Interviewer: The target is a tetratricopeptide repeat protein from Cyanobacteriota: MSQIQEKHTTAMDLAEAGFTAKLQGNLEQASQLIREAFENEQAAAELIAHQLDAEPSRSILHRSAATLAVDCGEFKAAERLIATALSGNPPEQIAEELKDLFIKINLRPYLERNGINIDNEKINALILKSK

The starting minibinder is: QEERERRRRRILERFERLLELAIETFEEETEGASPRERRRVRALLAEEIRYLFTFMQFRLGFEEAVFDEEEEEERRR

Predicted complex (target, then binder):
Amino acid sequence: MSQIQEKHTTAMDLAEAGFTAKLQGNLEQASQLIREAFENEQAAAELIAHQLDAEPSRSILHRSAATLAVDCGEFKAAERLIATALSGNPPEQIAEELKDLFIKINLRPYLERNGINIDNEKINALILKSK
Amino acid sequence: QEERERRRRRILERFERLLELAIETFEEETEGASPRERRRVRALLAEEIRYLFTFMQFRLGFEEAVFDEEEEEERRR
Repeated sequence: MSQIQEKHTTAMDLAEAGFTAKLQGNLEQASQLIREAFENEQAAAELIAHQLDAEPSRSILHRSAATLAVDCGEFKAAERLIATALSGNPPEQIAEELKDLFIKINLRPYLERNGINIDNEKINALILKSK
Repeated sequence: QEERERRRRRILERFERLLELAIETFEEETEGASPRERRRVRALLAEEIRYLFTFMQFRLGFEEAVFDEEEEEERRR
């Protein structure tokens, strides 16, 4: 099994463990597990980043790493991962998901720069409605 | 072919078990709760379930990509 596959499997197992911990009310443990998941998936994305022909794997790993980065509050890392994936040849569906994620992490800062005051409850409500 | 379907089934079974756990947690946390409180907890749970579904899709998509790559290498020989 390749090192990329090992890191991805570890990251997905950790993310699932974090989900379980959150359901059990263990919020601190859930945060630690999700951060470890992010670190592993980011490493997998870095290992595949220069293999521009390795689609859809390359884009899948960047999308999942960016998703975990957002969960950890690592927004600069998420933006770098999104940009790296979009600069290659992502399949159309994954490219749209990456763009959606980019909008999600930049919506509040954009509104604030334009003088619009919005709180976290309203942002969460918008996310739930955009299903 | 059979291996591909077996991998897919395993991932879906993991997702199903986690979804069942989430539903059970919702029922336990909202036992006796007001309608307003049930709506709030349900909204939070829905967000977590979408998160879980997202990672199931990442796992399935990557497994499929790895399987296709292995088949292409065997074909080249």

Designer: Every structure and every effect on binding here is a computational prediction, not a measurement.

Interviewer: What do F55M, R59I and A65L do to the starting binder?

Designer: Predicted affinity decreases. Originally, the binder's second helix sets F55 against target M12, T67 and L68, R59 in salt bridges with target D13 and E16, and A65 against target P56. The variant cannot be placed reliably, so the starting design remains the template, the best so far.

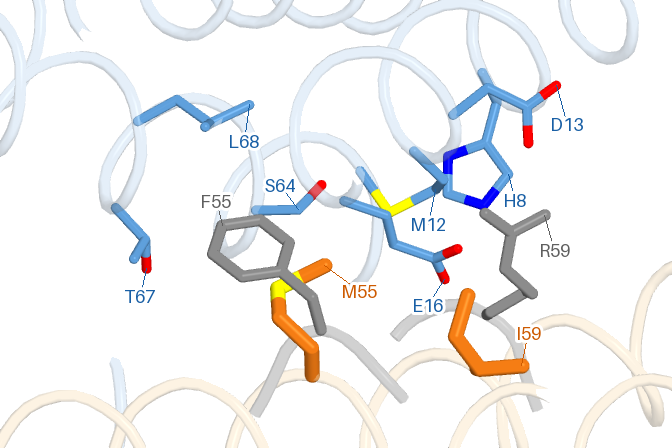
F55M and R59I overlaid on the earlier pose near target M12, D13, E16 and L68, with old side chains gray, new ones orange and target residues blue. The close-ups each come from a single predicted structure, whose polar contacts are dashed; the text counts only contacts that most of the models share.

Interviewer: What about R50Q, R59Q and F62E?

Designer: They lower predicted affinity, and the pose is uncertain. Binder R50 sat near the like-charged target K131, but any relief may be outweighed by losing R59's salt bridges and putting a charge where F62 lay against target Q5, H8, S57 and L61.

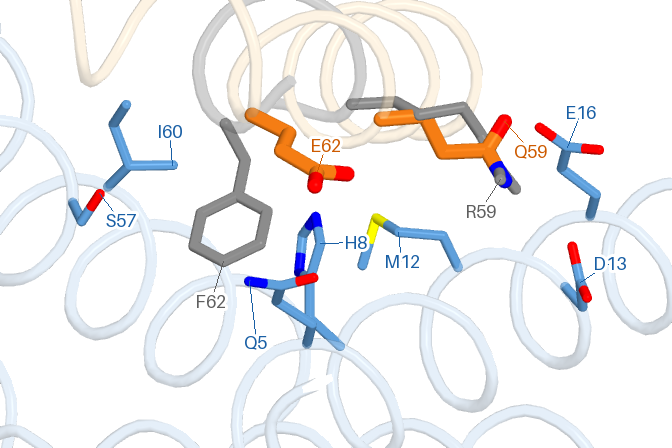
F62E and R59Q overlaid on the earlier pose, with target Q5, H8, D13 and E16.

Interviewer: And F55W, F58Y and G61F?

Designer: Predicted affinity decreases. Binder F55 and F58 already rested on target M12 and its surroundings, while G61 grazed target I60. Enlarging all three may crowd the interface, though there is no dependable pose to confirm it.

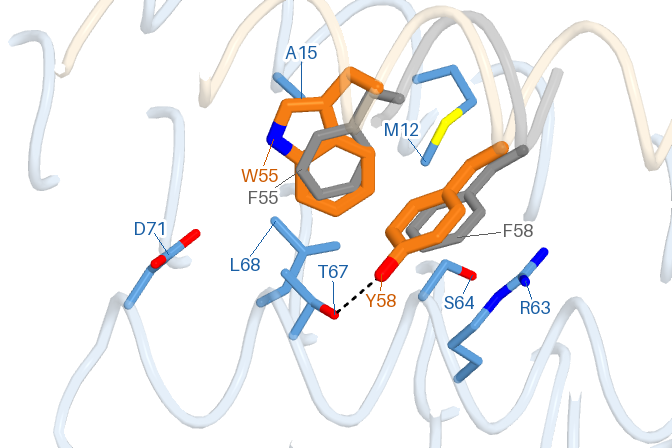
F58Y and F55W among target M12, R63, S64, T67 and L68.

Interviewer: How does Q57K fare alone?

Designer: Predicted affinity increases greatly, making this the template. Binder Q57 had no stable contact, whereas lysine reaches from the second helix to form a salt bridge with target E97. That attraction apparently outweighs the nearby positive charge of target R63. Binder F62 also picks up target I60, while R59 loses its hydrogen bond to the backbone of target M12.

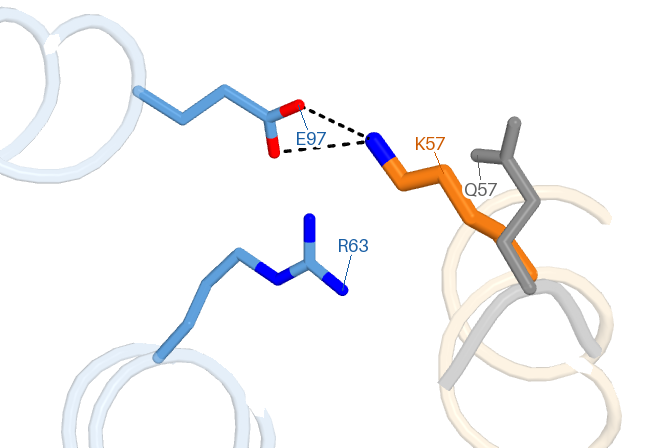
Q57K with target R63 and E97.

Interviewer: What happens with R14K, L21V, E48N and F58L?

Designer: There is a large decrease in predicted affinity. On the template's first helix, R14 pairs with target D13 and E16, and L21 meets target T20 and L23. On the second, E48 pairs with target K22, and F58 covers target R63, S64 and T67. Shorter side chains may not reach, but the variant's placement is unresolved.

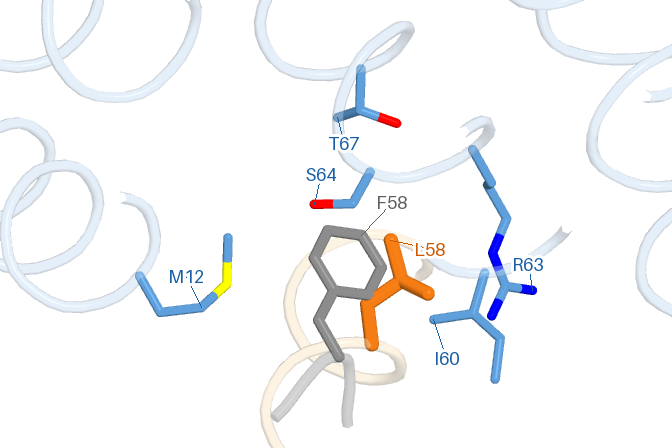
F58L beside target R63, S64 and T67.

Interviewer: And E48N by itself?

Designer: Predicted affinity decreases. Asparagine still touches target F19 but, being neutral, gives up the salt bridge to target K22, which probably explains the cost on this template.

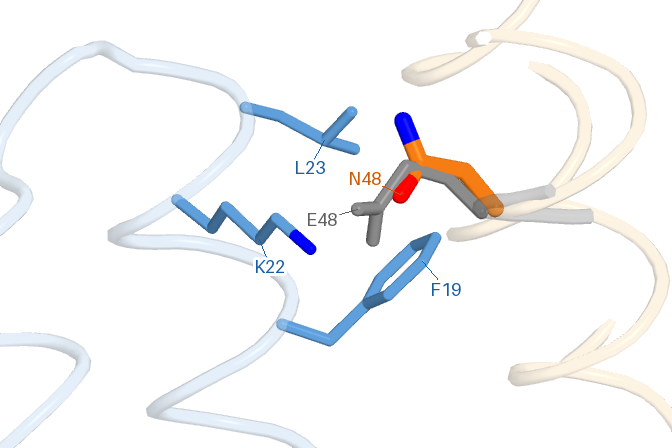
E48N with target F19, K22 and L23.

Interviewer: What comes of R14M, E47D, F55I and R59I?

Designer: Predicted affinity falls steeply, with no trustworthy pose. Binder E47 had no lasting contact, and F55 sat on target M12, A15 and L68. I suspect the loss of both arginines facing the acidic target D13 and E16, though no substitution is isolated.

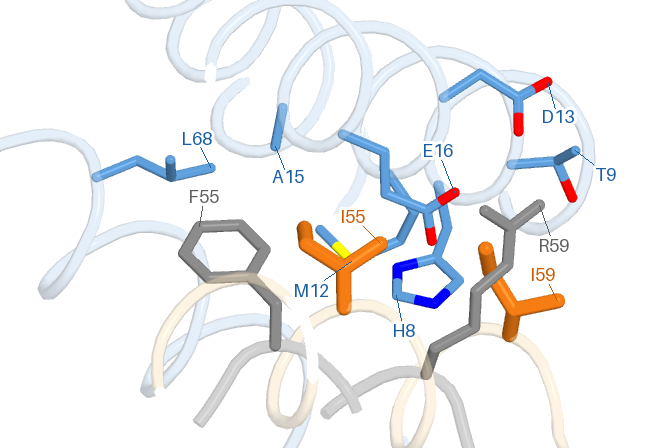
R59I and F55I overlaid on the earlier pose, near target M12, D13, A15 and E16.

Interviewer: How about L18V, V66Y, E69L and E70K?

Designer: Together they sharply decrease predicted affinity. Binder L18 lay against target E16 and F19, V66 and more faintly E70 touched target Q5, and E69 hydrogen-bonded to target S57. Leucine's side chain cannot make that bond, but without a reliable pose the cause stays open.

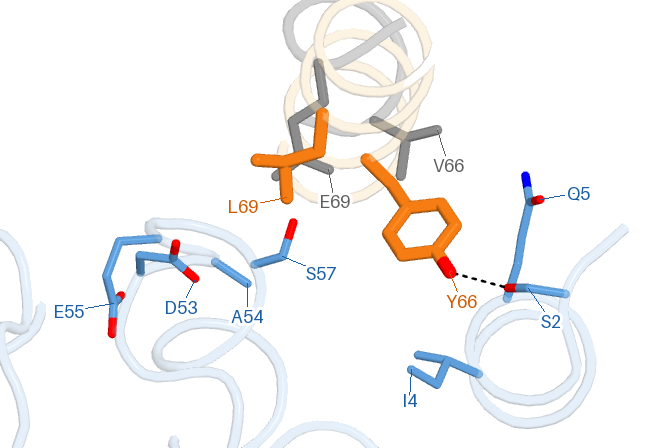
V66Y and E69L near target Q5, E55 and S57.

Interviewer: What does Y51F do?

Designer: Predicted affinity is essentially unchanged, so the template keeps tyrosine. Removing the hydroxyl ends a hydrogen bond to target D71, and the ring settles against target A15, F19 and I34. Hydrophobic packing seems to repay the polar loss.

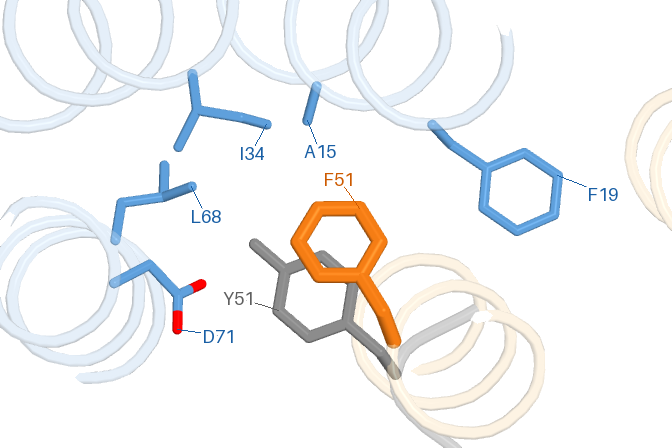
Y51F with target A15, F19, I34 and D71.

Interviewer: And E48W?

Designer: Predicted affinity decreases greatly. Tryptophan lies on target F19 and L23 but forfeits the salt bridge to target K22. Binder L18 and L21 also lose target F19 and L23 respectively, suggesting that the bulky ring displaces the first helix's packing.

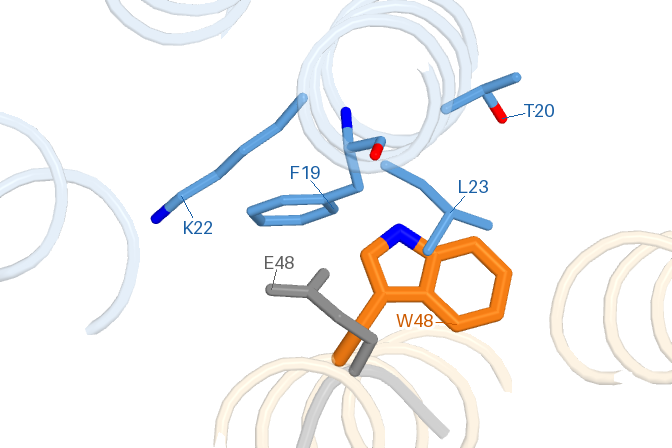
E48W beside target F19, K22 and L23.

Interviewer: What is the effect of G61D?

Designer: It increases predicted affinity and joins the template. Glycine only brushed target I60, while aspartate rests against it and forms a salt bridge with target R63, plausibly offsetting the positive charge near binder K57. Binder R59 regains its hydrogen bond to target M12, though F62 leaves target S57.

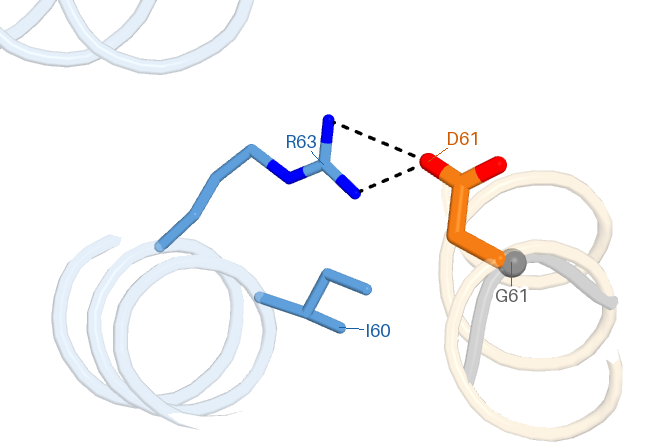
G61D with target I60 and R63.

Interviewer: And D61Y at that same position?

Designer: A large decrease in predicted affinity follows. Tyrosine keeps target I60 and hydrogen-bonds to target Q93, but the salt bridge disappears and binder F62 slips off target I60. Charge appears to matter more here than size.

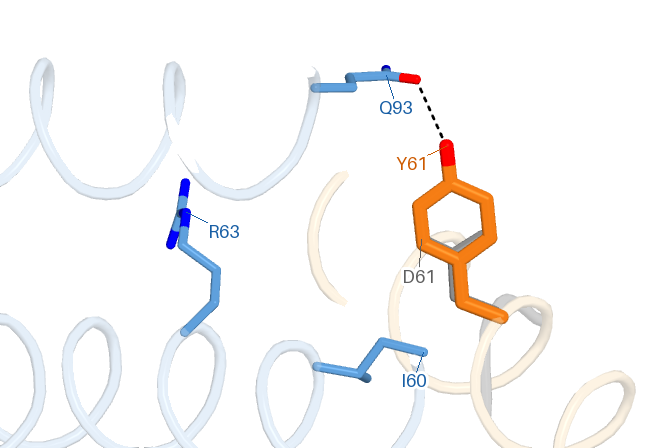
D61Y with target I60, R63 and Q93.

Interviewer: What about K57R, F58L, F62V and A65P?

Designer: Predicted affinity drops a long way, and no clear pose emerges. The binder loses the F58 ring from target R63, S64 and T67, and the F62 ring from target Q5, H8, I60 and L61. Proline may also distort the helix beside target P56. Arginine keeps the charge facing target E97, but cannot be judged separately.

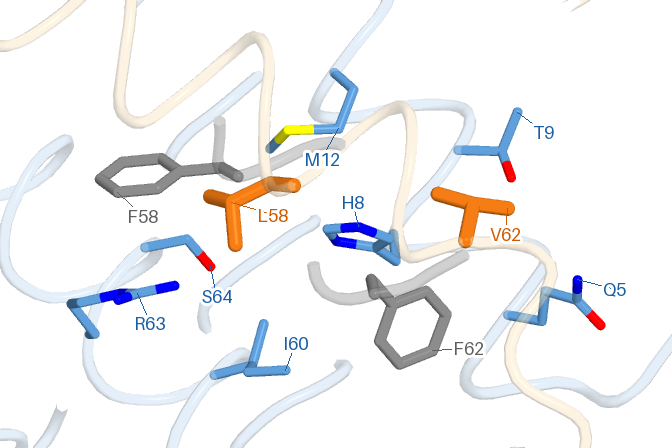
F62V and F58L near target Q5, H8, I60, R63 and S64.

Interviewer: How do L18F, E48Y and D61I fare?

Designer: They strongly decrease predicted affinity. Binder Y48 gains packing and a hydrogen bond at target T20, and I61 touches target P56 and I60. However, the salt bridges to target K22 and R63 vanish, binder F18 misses target F19, and binder L21 and A22 leave target L23. The new contacts apparently cannot compensate.

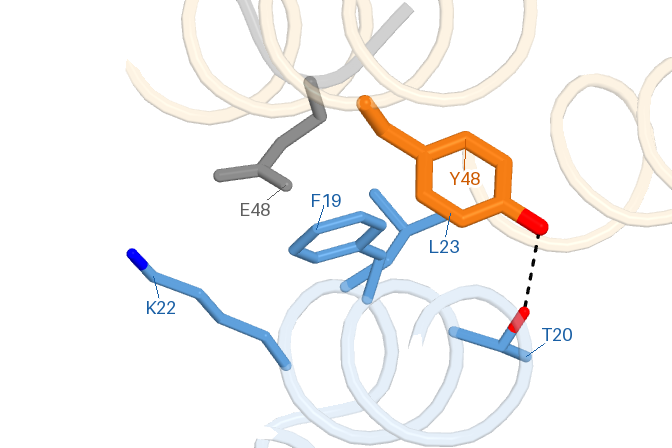
E48Y among target F19, T20, K22 and L23.

Interviewer: What happens with E48N, Y51F and F55V together?

Designer: Predicted affinity increases, and all three enter the template. Binder N48 touches target F19 and K22 without a salt bridge, F51 trades target D71 for A15, F19, I34 and L68, and V55 keeps only target A15. Binder F58 gains target M12 and leaves R63. Alone on an earlier template, E48N was unfavorable and Y51F neutral, so perhaps the smaller valine lets the neighboring rings settle.

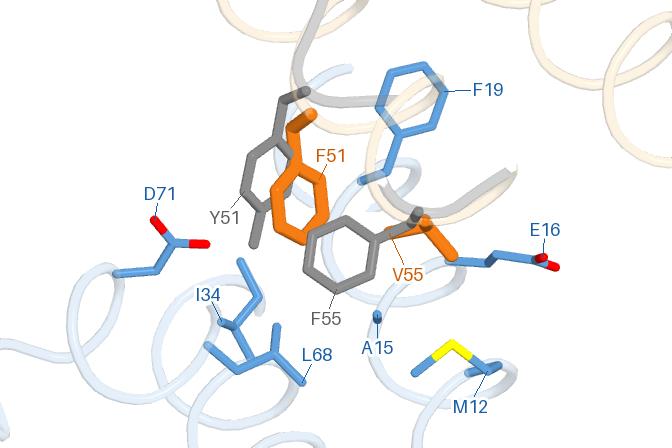
Y51F and F55V with target M12, A15, F19, I34 and L68.

Interviewer: And F15N, L45Y, F51M and R59T?

Designer: Predicted affinity decreases. Binder Y45 leans on target L23, but N15 loses target E16, and M51 retains only target F19. Threonine cannot replace R59's salt bridges, and binder R14 also loses target D13. Thinner packing and poorer charge pairing could both contribute.

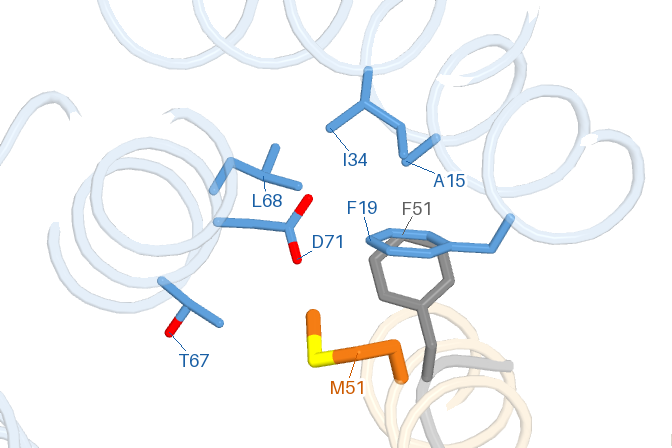
F51M near target A15, F19, I34 and L68.

Interviewer: What do F15R, F53E, E63V and E73A give?

Designer: An increase in predicted affinity, so this becomes the template. None of the new side chains holds a stable target contact, and of the old ones only F15 did, with target E16. Elsewhere, binder M56 gains target E16, E69 gains target E55, and R59 recovers its hydrogen bond to target M12, while F51 loses target L68 and V66 loses target Q5. The contacts don't clearly explain the gain, which may be indirect.

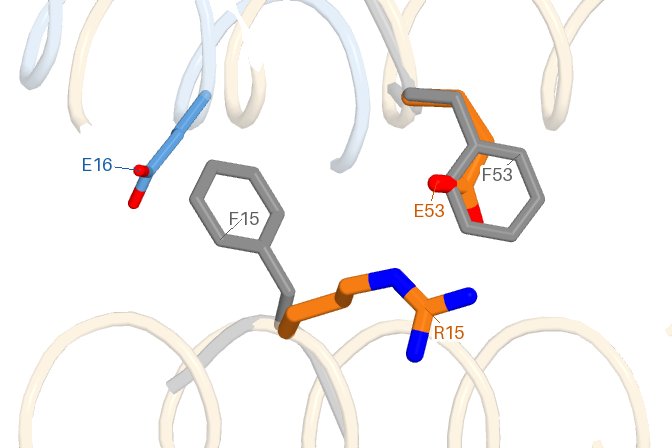
F15R and F53E with target E16.

Interviewer: How about A65G?

Designer: Predicted affinity holds about level, and the template keeps alanine. Its methyl group rests on target P56, whereas glycine only skims target P56, S57 and I60, so that packing seems to contribute little.

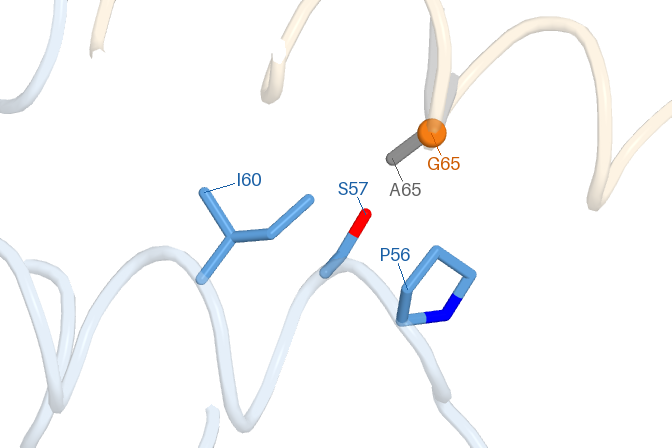
A65G beside target P56, S57 and I60.

Interviewer: Which design is best overall?

Designer: The one carrying F15R, E48N, Y51F, F53E, F55V, Q57K, G61D, E63V and E73A. Its modelled interface is confident, and its predicted affinity is far above the start: QEERERRRRRILERRERLLELAIETFEEETEGASPRERRRVRALLAENIRFLETVMKFRLDFVEAVFDEEEEAERRR

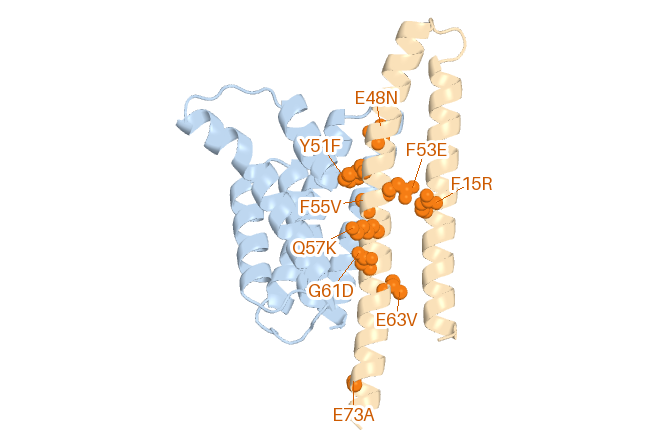
The final complex, with the target pale blue, the binder pale orange and side chains that differ from the start as orange spheres.

Interviewer: What does this target want from a binder?

Designer: The predictions favor matched charges around a hydrophobic center. The clearest evidence, from single substitutions, supports binder K57 facing target E97 and binder D61 facing target R63. Binder R14 and R59 pair with target D13 and E16, and every design replacing either has lower predicted affinity, though always alongside other substitutions.

For packing, they favor aromatic rings at binder 51, 58 and 62, against target F19, M12 and H8 respectively and their neighbors. A small hydrophobic V55 suits target A15 when combined with binder N48 and F51. On the binder's first helix, L18 meets target E16, while L21, A22 and T25 gather around target L23.

The predictions disfavor bulky residues at binder 48 or 61, and combinations that shrink F58 or F62. Giving up E48's salt bridge is favored only in company with Y51F and F55V, so a substitution is best judged together with its neighbors.